Designing a nanobody against a TLP18.3, Psb32 and MOLO-1 phosphatase family protein

The target is the TLP18.3, Psb32 and MOLO-1 founding protein of phosphatase from Nakamurella panacisegetis, or possibly one domain of it.

Target sequence: MSGPAHGSEKAGPAEVVHKLACSAGRVDNPPAPIASGATLPDMHPPNASQAMEIPLRTGAELLERVSSLVGRAITARQVWVMFLDRQRRQMPVLIPIGDTPPRPRADMIGGLMNMISRVLDQQAPGGSAVLALERWGPSRATRSDQVWTDALIDGAERAGVELAGLFLVTSDDIRSALGSELS

Starting nanobody, numbered sequentially along the chain: QVQLQQSGGGLVQAGGSLRLSCAASGRTSSIVIFGWFRQAPGKEREFVGGIFWDSGSTTYADSVRGRFTISRDDAKATVYLQMNSLKPEDTAVYYCATRVIVLSGGLQSAEIIWGQGTQVTVSS

Structure prediction before any mutation:
């Protein structure tokens, strides 16, 4: 085992998670921020130390956290990945998967879920993933949105990945896509 | 951090062309994507087009497809919006925006940086 330098990549969970995500597949550029017309919330997100200590136990808490970290859509299509540990505390990494097609490819879904599964197994056993599907456009779900959300849910099930949340991020709003809200 | 400086714009006759520039400075290695937006008086801001920084892939709103082209100059960390066949409906303040991943105390988040806006006026 190579002796780590101070701040070794194997020492911190965020550093390990980032390396695993990079090695599992190409991480495209971090994605676009809040879309036009969005009103900034009148709240401040917790600092990094506080964010990692606060369990996200409700859908509302999770929605607010995703909203503060991702914002409204400014890209045509992108997927965001976050992780929760078994106590539902947020791991400190935010992974963008950019330039996604209107219809998901099976190999893309499989690769994404394999990466998520490896991160959880190694860094947060018993943890879960939170996904956000970003695309520019109005709030009303499209056929592409439904195909994507179905593929992400099915892919997570096949890979044994617990989805703590799945969100649709549009230019108008952010809302849950898990369960019956889009289907 | 990252700052955006817009240039270009102005008054042009219908059917004419204009090129807008959006130059990034600061920690430009954290840039993910540039987006172009516009807002006409009394209307909501709308997406015009964007470019993924790493892949160079572009996308456009239907209203400008075929008339507007986004390009980049990696060395200058600059994106351009080439606007051709301009119509009076294209009159608006044009904004570039970029998304950067920032790291604060070990936690990554995505932040939006907006340019200051550039007026484009298309006369009939």
């Amino acid at each position: 085992m190579s002796g780590p330098a101070h701040g070794s990549e194997k020492a911190g969970p965020a550093e390990v998670v980032h390396k695993l995500a990079c090695s599992a597949g190409r991480v495209d550029n971090p994605p676009a921020p809040i879309a036009s017309g969005a009103t900034l919330p009148d709240m401040h997100p917790p600092n990094a130390s506080q964010a990692m200590e606060i369990p996200l136990r409700t859908g509302a808490e999770l929605l607010e956290r995703v909203s503060s970290l991702v914002g409204r859509a400014i890209t045509a299509r992108q997927v965001w990945v976050m992780f929760l540990d078994r106590q539902r505390r947020q791991m400190p990494v935010l992974i963008p998967i950019g330039d996604t097609p209107p219809r998901p490819r099976a190999d893309m879904i499989g690769g994404l879920m394999n990466m998520i599964s490896r991160v959880l197994d190694q860094q947060a056993p018993g943890g879960s993933a939170v996904l956000a599907l970003e695309r520019w456009g109005p709030s009303r779900a499209t056929r592409s949105d439904q195909v994507w959300t179905d593929a992400l849910i099915d892919g997570a099930e096949r890979a044994g990945v617990e989805l703590a949340g799945l969100f649709l991020v549009t230019s108008d709003d952010i809302r849950s896509a898990l369960g019956s809200e889009l289907s | 951090q990252v700052q955006l400086q817009q240039s270009g714009g102005g008054l042009v006759q219908a059917g004419g062309s204009l090129r807008l520039s959006c130059a990034a400075s600061g920690r430009t290695s954290s840039i993910v994507i540039f987006g172009w937006f516009r807002q006409a008086p009394g209307k909501e801001r709308e997406f015009v087009g964007g470019i993924f920084w790493d892949s160079g892939s572009t996308t456009y709103a239907d209203s400008v497809r075929g008339r507007f082209t986004i390009s980049r100059d990696d060395a200058k960390a600059t994106v351009y919006l080439q606007m051709n066949s301009l119509k009076p409906e294209d009159t608006a303040v044009y904004y570039c925006a970029t998304r950067v991943i920032v790291l604060s105390g070990g936690l990554q988040s995505a932040e939006i940086i907006w340019g200051q806006g550039t007026q484009v006026t298309v006369s009939s």

Every structure and change in binding described here is a computed prediction, unconfirmed by measurement.

Step 1. The starting nanobody is our first working design. Its A110, in CDR3, makes a backbone hydrogen bond with target L69 and rests against target W80. Is the A110G variant predicted to be a stronger binder? No, a weaker one, so A110 stays. The variant cannot be placed reliably on the target. Glycine removes a methyl group and frees the backbone, which may unsettle the loop in this particular design.

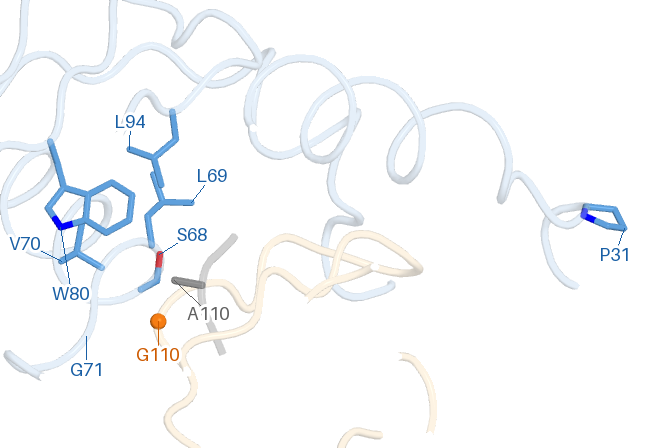
A110G near target L69 and W80, with the old side chain gray, the new residue orange and target residues blue. Throughout, dashed lines are the polar contacts of just the one model drawn; the description keeps to bonds found in a majority of the models.

Step 2. Binder R99, in CDR3, lies against target W80 and forms a salt bridge with E134. If the working design acquires R99I, which way is binding predicted to move? Downward, most likely, and R99 is kept. No dependable binding pose emerges. Isoleucine is shorter and uncharged, so losing the partner for the target's acidic E134 is a plausible cause.

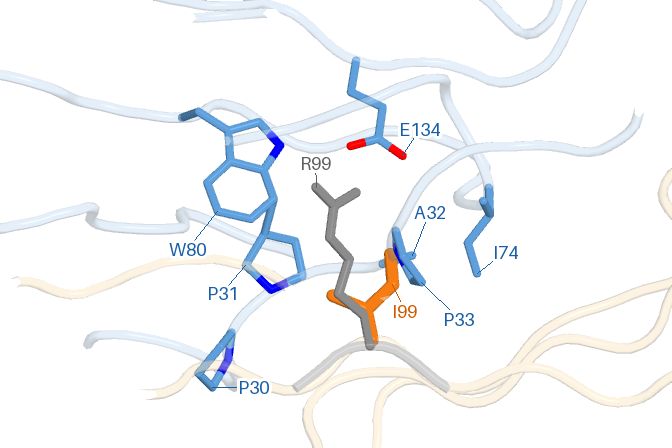
R99I laid onto the earlier design's pose, near target I74, W80 and E134.

Step 3. Binder V32, in CDR1, has no consistent contact with the target. Does V32I damage the predicted interface? No, it likely benefits binding, and it joins the working design. The nanobody shifts position, and I32 meets target W80 and P96. One extra carbon probably lets the side chain reach this nonpolar patch.

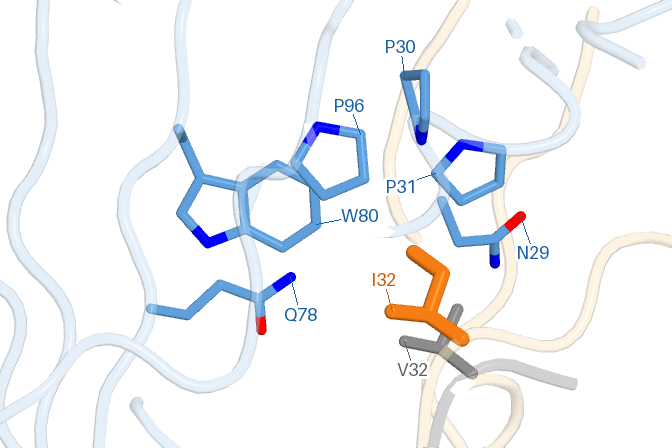
V32I beside target N29, W80 and P96.

Step 4. Binder F52, in CDR2, sits against target G98 and D99. Is F52T expected to increase affinity? Yes, an increase is expected, and T52 is carried forward. Threonine forms a hydrogen bond with target D99. This polar loop seems to welcome a hydroxyl group, which phenylalanine lacks.

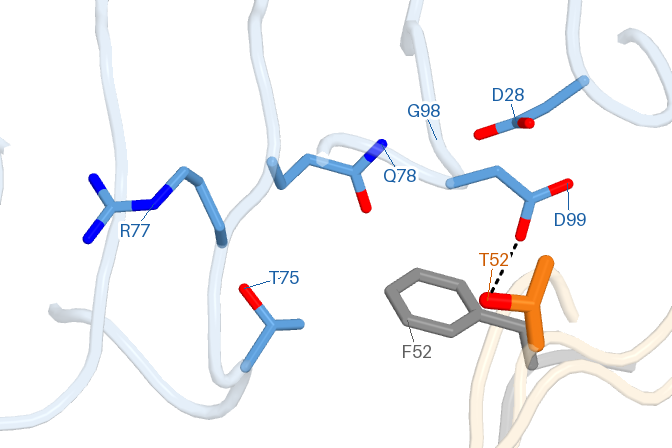
F52T beside target R77, G98 and D99.

Step 5. Binder S29, in CDR1, makes no lasting contact with the target. Is S29Y likely to harm binding? Yes, it is predicted to be harmful, so serine remains. The tyrosine does reach target A32, and the contacts leave the decline unexplained. An added contact need not make a better design.

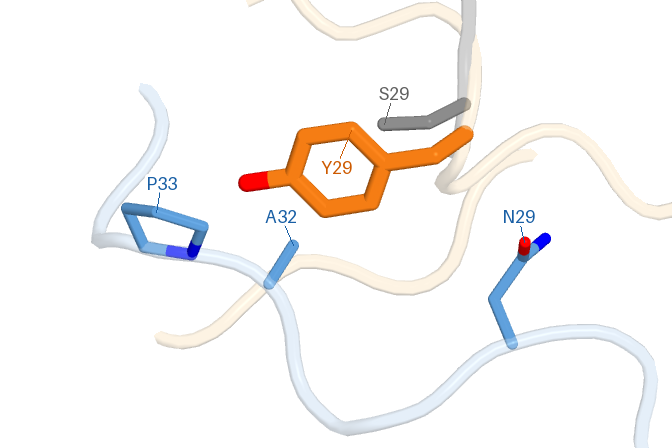
S29Y near target N29, A32 and P33.

Step 6. Binder T59, in CDR2, rests on target A76. Is the T59R variant predicted to bind more strongly? No, more weakly, and it is set aside. Arginine still touches A76 and adds a hydrogen bond to the backbone of target T100, while binder I32 picks up target N29. These gains do not account for the result, but fitting a long, flexible side chain here may cost more than they return.

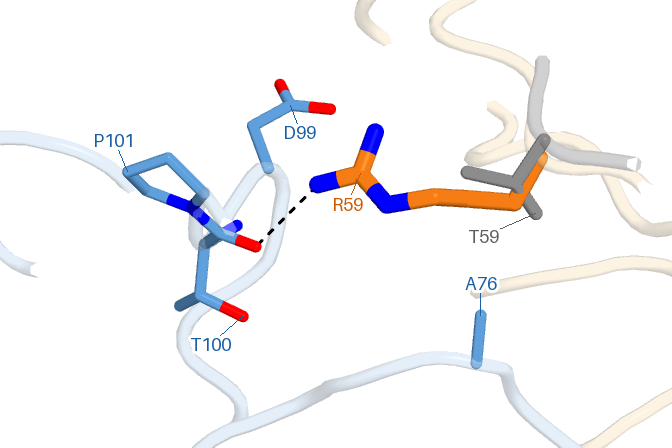
T59R near target A76, D99 and T100.

Step 7. Three replacements come together: R27K in CDR1, D54N in CDR2 and R99Y in CDR3. Binder R27 only grazes target I34, and binder D54 grazes D28 and N29. Binder R99 now hydrogen bonds to the backbone of target V70 and R72, lies against I74 and W80, and pairs with E134. Where would predicted binding go with all three? Sharply downward, and none is kept. The complex has no reliable pose. Losing R99 is the main suspect given step 2, though the other replacements may contribute.

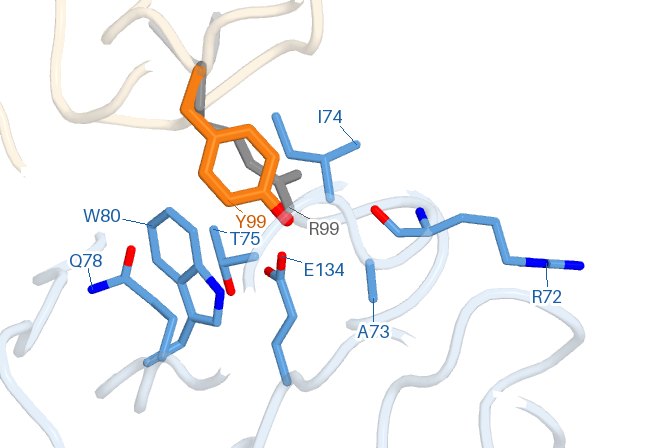
R99Y laid onto the earlier design's pose, near target R72, I74, W80 and E134.

Step 8. This step combines D54F in CDR2 with Q108V and I112L in CDR3. Binder D54 brushes target D28 and N29, and binder I112 touches I74. Binder Q108 lies against target V93, shares a backbone hydrogen bond with P92 and bonds through its side chain to the backbone of L94. Does this set damage the modelled interface? Yes, binding likely suffers greatly, and all three are dropped. Again no trustworthy pose appears. Valine cannot make glutamine's side-chain bond, which may matter, but this step cannot separate the three effects.

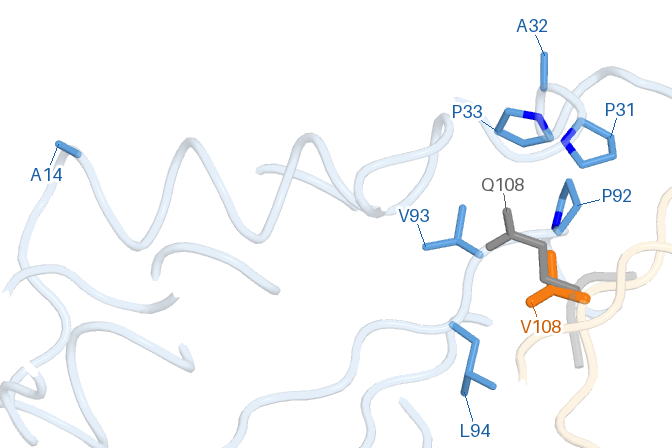
Q108V near target P92, V93 and L94.

Step 9. Binder T59 still rests on target A76. Is T59M expected to raise affinity? No, a decrease is expected, so threonine stays. Methionine contacts target W136 instead, and the pose shifts. Binder I32 loses target W80, while framework residues F37 and F47 lose target W136 and A76 respectively. As with arginine, a long side chain appears to fit poorly here.

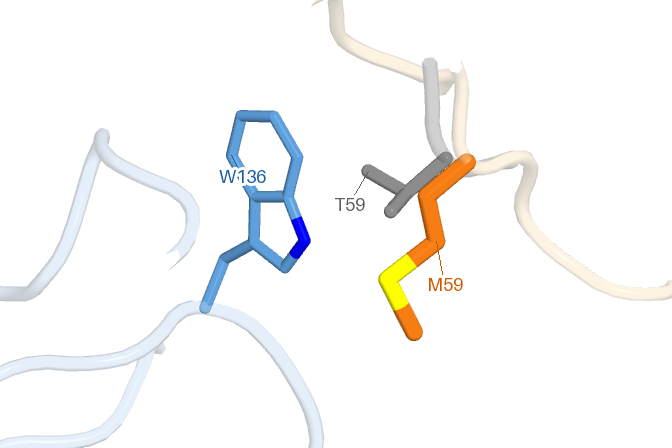
T59M near target W136, with the old binder laid onto the new pose.

Step 10. Binder I33, in CDR1, presses against target T75. Is I33T likely to be harmful to binding? No, a large benefit is predicted, and T33 enters the working design. It keeps the T75 contact, and binder L107 gains one with target Q90. A smaller, more polar neighbor may suit T75 and let the nanobody settle better, although such modest contact changes hardly explain the size of the gain.

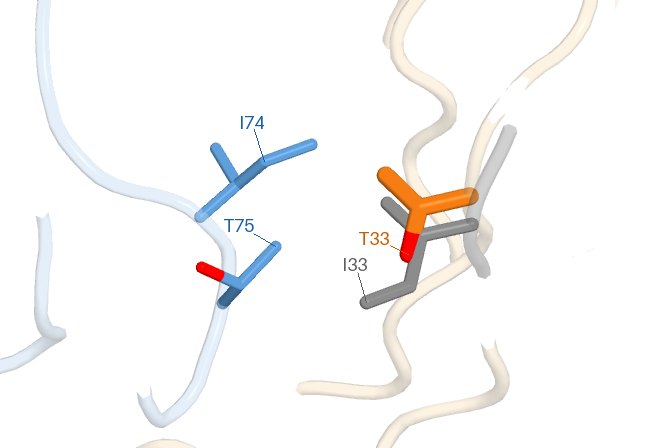
I33T beside target I74 and T75.

Step 11. Binder L107, in CDR3, nestles among target M52, L69, Q90 and P92. Is the L107I variant a stronger binder in the prediction? No, it binds about as well, and leucine is retained. Isoleucine gives up L69, keeps the others and adds target A48 and A51. This largely nonpolar site appears to accept either shape.

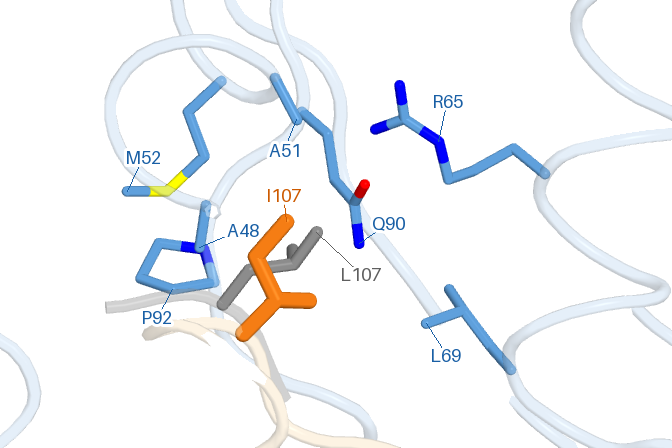
L107I among target A48, A51, M52, L69, Q90 and P92.

Step 12. S104F, L107F and Q108M all fall in CDR3. Binder S104 skims target S36, T39 and A48, and L107 occupies the site just described. Binder Q108 touches target V93 and L94 and hydrogen bonds with P92 and L94. If the working design takes all three, which way does predicted binding move? Downward, most likely, so it stays as it is. F104 merely brushes target G37, F107 loses M52, and M108 touches A14 and V93 without either hydrogen bond. Those missing bonds are a plausible cause, though the phenylalanines may share the blame.

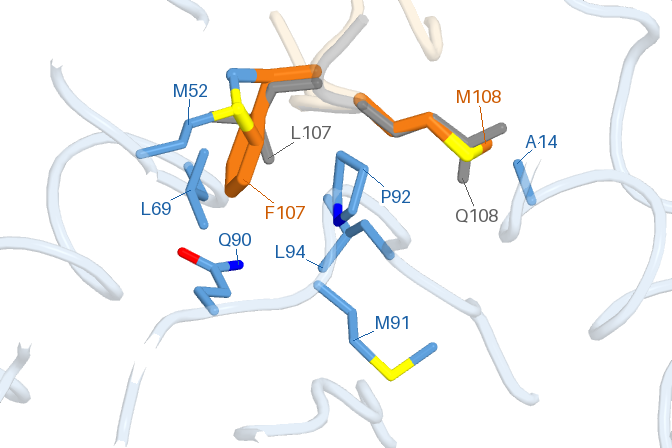
L107F and Q108M near target A14, M52, L69, Q90, P92 and L94.

Step 13. Binder A110 retains its backbone bond with target L69 and its contact with W80. Does A110P damage the predicted interface? Yes, severely, and it is discarded. Proline touches target L69, W80 and L94, but the hydrogen bond disappears, the pose shifts and binder S109 loses L69. Proline has no backbone NH to donate and restricts the loop's shape, which probably outweighs its nonpolar contacts.

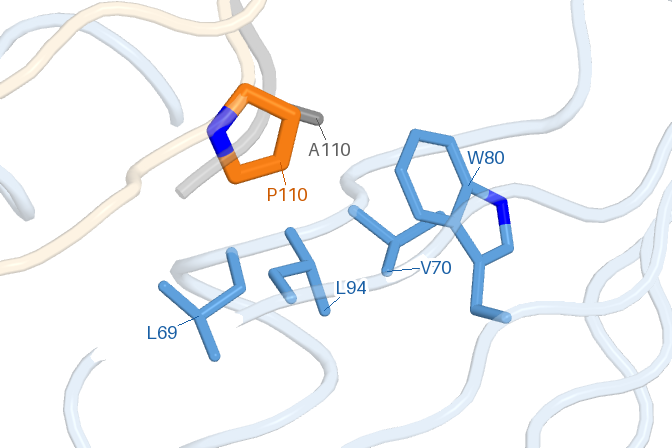
A110P near target L69, W80 and L94, with the old binder laid onto the new pose.

Step 14. Binder I101, in CDR3, lies against target P31 and W80. Is I101L expected to increase affinity? No, little change is expected, and isoleucine stays. Leucine keeps P31 and trades W80 for target L94, while binder L107 loses target Q90. One nonpolar contact seems to stand in for another.

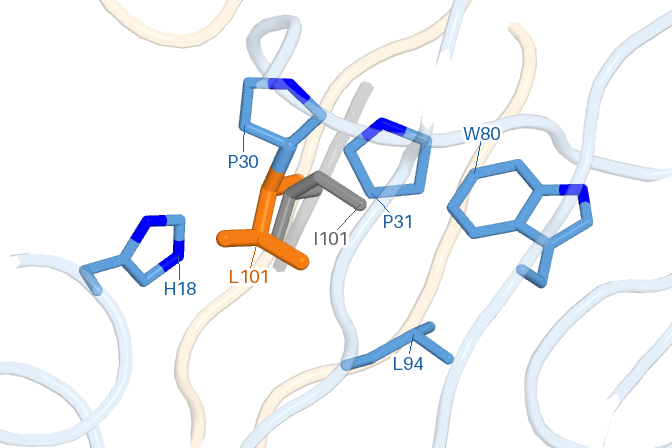
I101L near target P31, W80 and L94.

Step 15. Binder L103, in CDR3, lightly brushes the target loop from I34 to G37. Is L103F likely to harm binding? No, it is predicted to be neutral, and is not adopted. The ring settles on target I34, and binder T52 gains target D28. There appears to be room for a larger side chain here, but little reward.

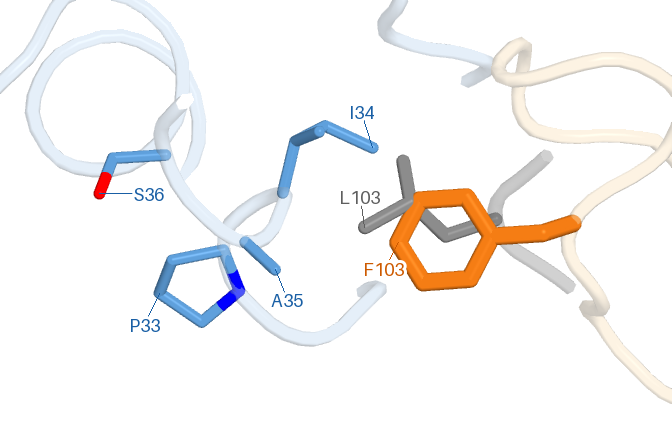
L103F beside target I34, A35 and S36.

Step 16. We return to binder T59 and its contact with target A76. Is the T59S variant predicted to be stronger? No, it binds about equally, so T59 remains. Serine scarcely reaches A76, binder I32 gains target D28, and binder L107 loses target Q90. Alongside steps 6 and 9, this suggests that being small matters more here than touching A76 firmly.

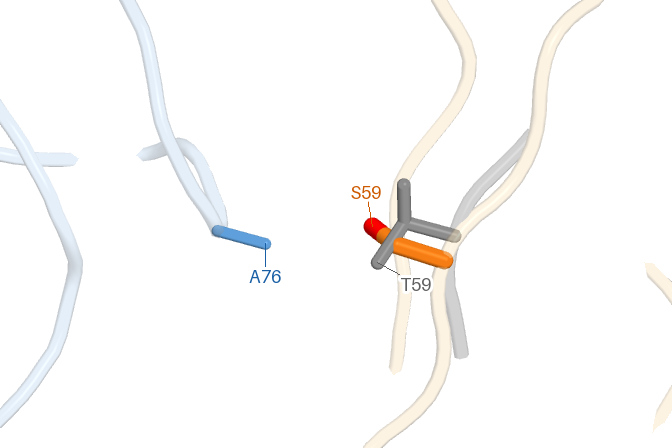
T59S beside target A76.

Step 17. Binder Q108 contacts target V93 and L94 and hydrogen bonds to the backbone of P92 and L94. Which way would predicted binding move with Q108V alone? Steeply downward, so glutamine is kept. Valine touches P92 and L94 but makes neither bond. The pose shifts, and binder L107 comes away from target Q90 and P92. Glutamine probably anchors this part of CDR3 to the target strand, and its loss could by itself explain step 8.

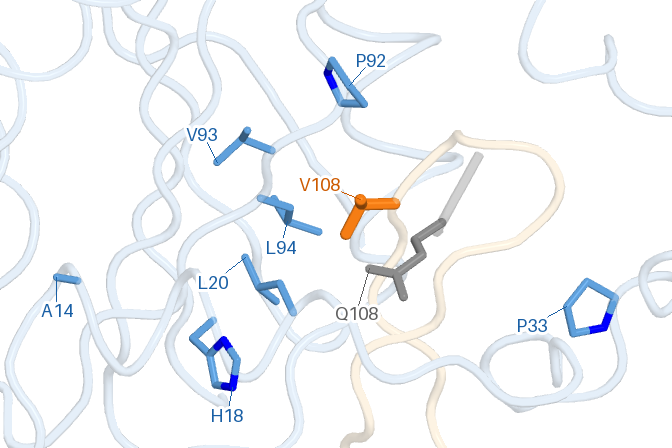
Q108V near target P92, V93 and L94.

Step 18. T52Y in CDR2 comes with S109M and A110G in CDR3. Binder T52 hydrogen bonds to target D99, S109 touches target L69, and A110 has its L69 backbone bond and W80 contact. Do these replacements damage the modelled interface? No, they likely benefit binding, and all three are carried forward. Y52 spreads across target D28, G98 and D99 and hydrogen bonds to the backbone of R77. M109 reaches target P45, and G110 keeps the L69 bond. Tyrosine may combine a ring's packing with a useful hydroxyl, but no single replacement can take the credit. Glycine fared worse in step 1, so its effect either depends on its surroundings or is outweighed here.

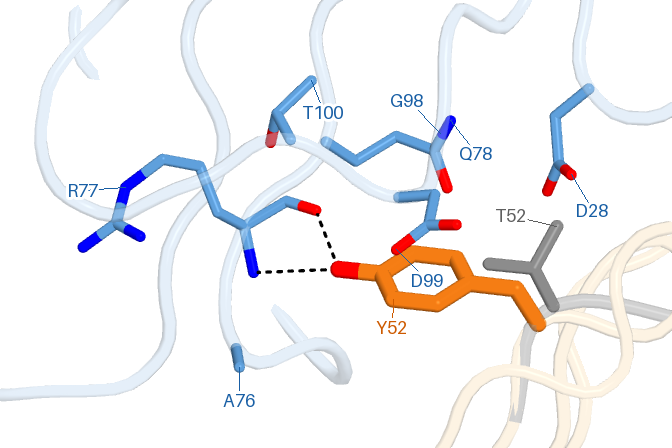
T52Y near target D28, R77, G98 and D99.

The best design overall carries V32I, I33T, F52Y, S109M and A110G relative to the start. It is predicted to bind far better, with a confidently modelled interface.

Final sequence: QVQLQQSGGGLVQAGGSLRLSCAASGRTSSIITFGWFRQAPGKEREFVGGIYWDSGSTTYADSVRGRFTISRDDAKATVYLQMNSLKPEDTAVYYCATRVIVLSGGLQMGEIIWGQGTQVTVSS

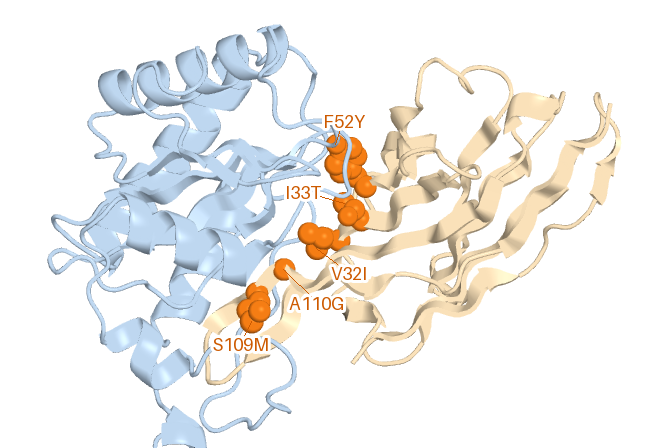
The whole final complex, with the target pale blue, the binder pale orange and side chains that differ from the start as orange spheres.

For this target, the predictions favor a CDR3 held by specific polar bonds. Arginine at binder position 99 pairs with target E134 and bonds to the backbone of V70 and R72. Glutamine at 108 grips the target strand from P92 to L94, and the backbone at 110 bonds with target L69.

Around these anchors, they favor nonpolar side chains: isoleucine at binder position 32 against target W80 and P96, and isoleucine or leucine at 101 and 107. Framework F37 and F47 cover target W136 in the final model, though neither was varied. The preferred polar choices are threonine at 33 beside target T75, a hydroxyl-bearing residue at 52 near target D99, and a small threonine or serine at 59. Methionine at 109 and glycine at 110 are supported only together with Y52.

The predictions argue against replacing binder R99 or Q108 with nonpolar residues, and against proline at 110, long side chains at 59 and tyrosine at 29. They favor preserving the anchoring bonds over simply adding contacts.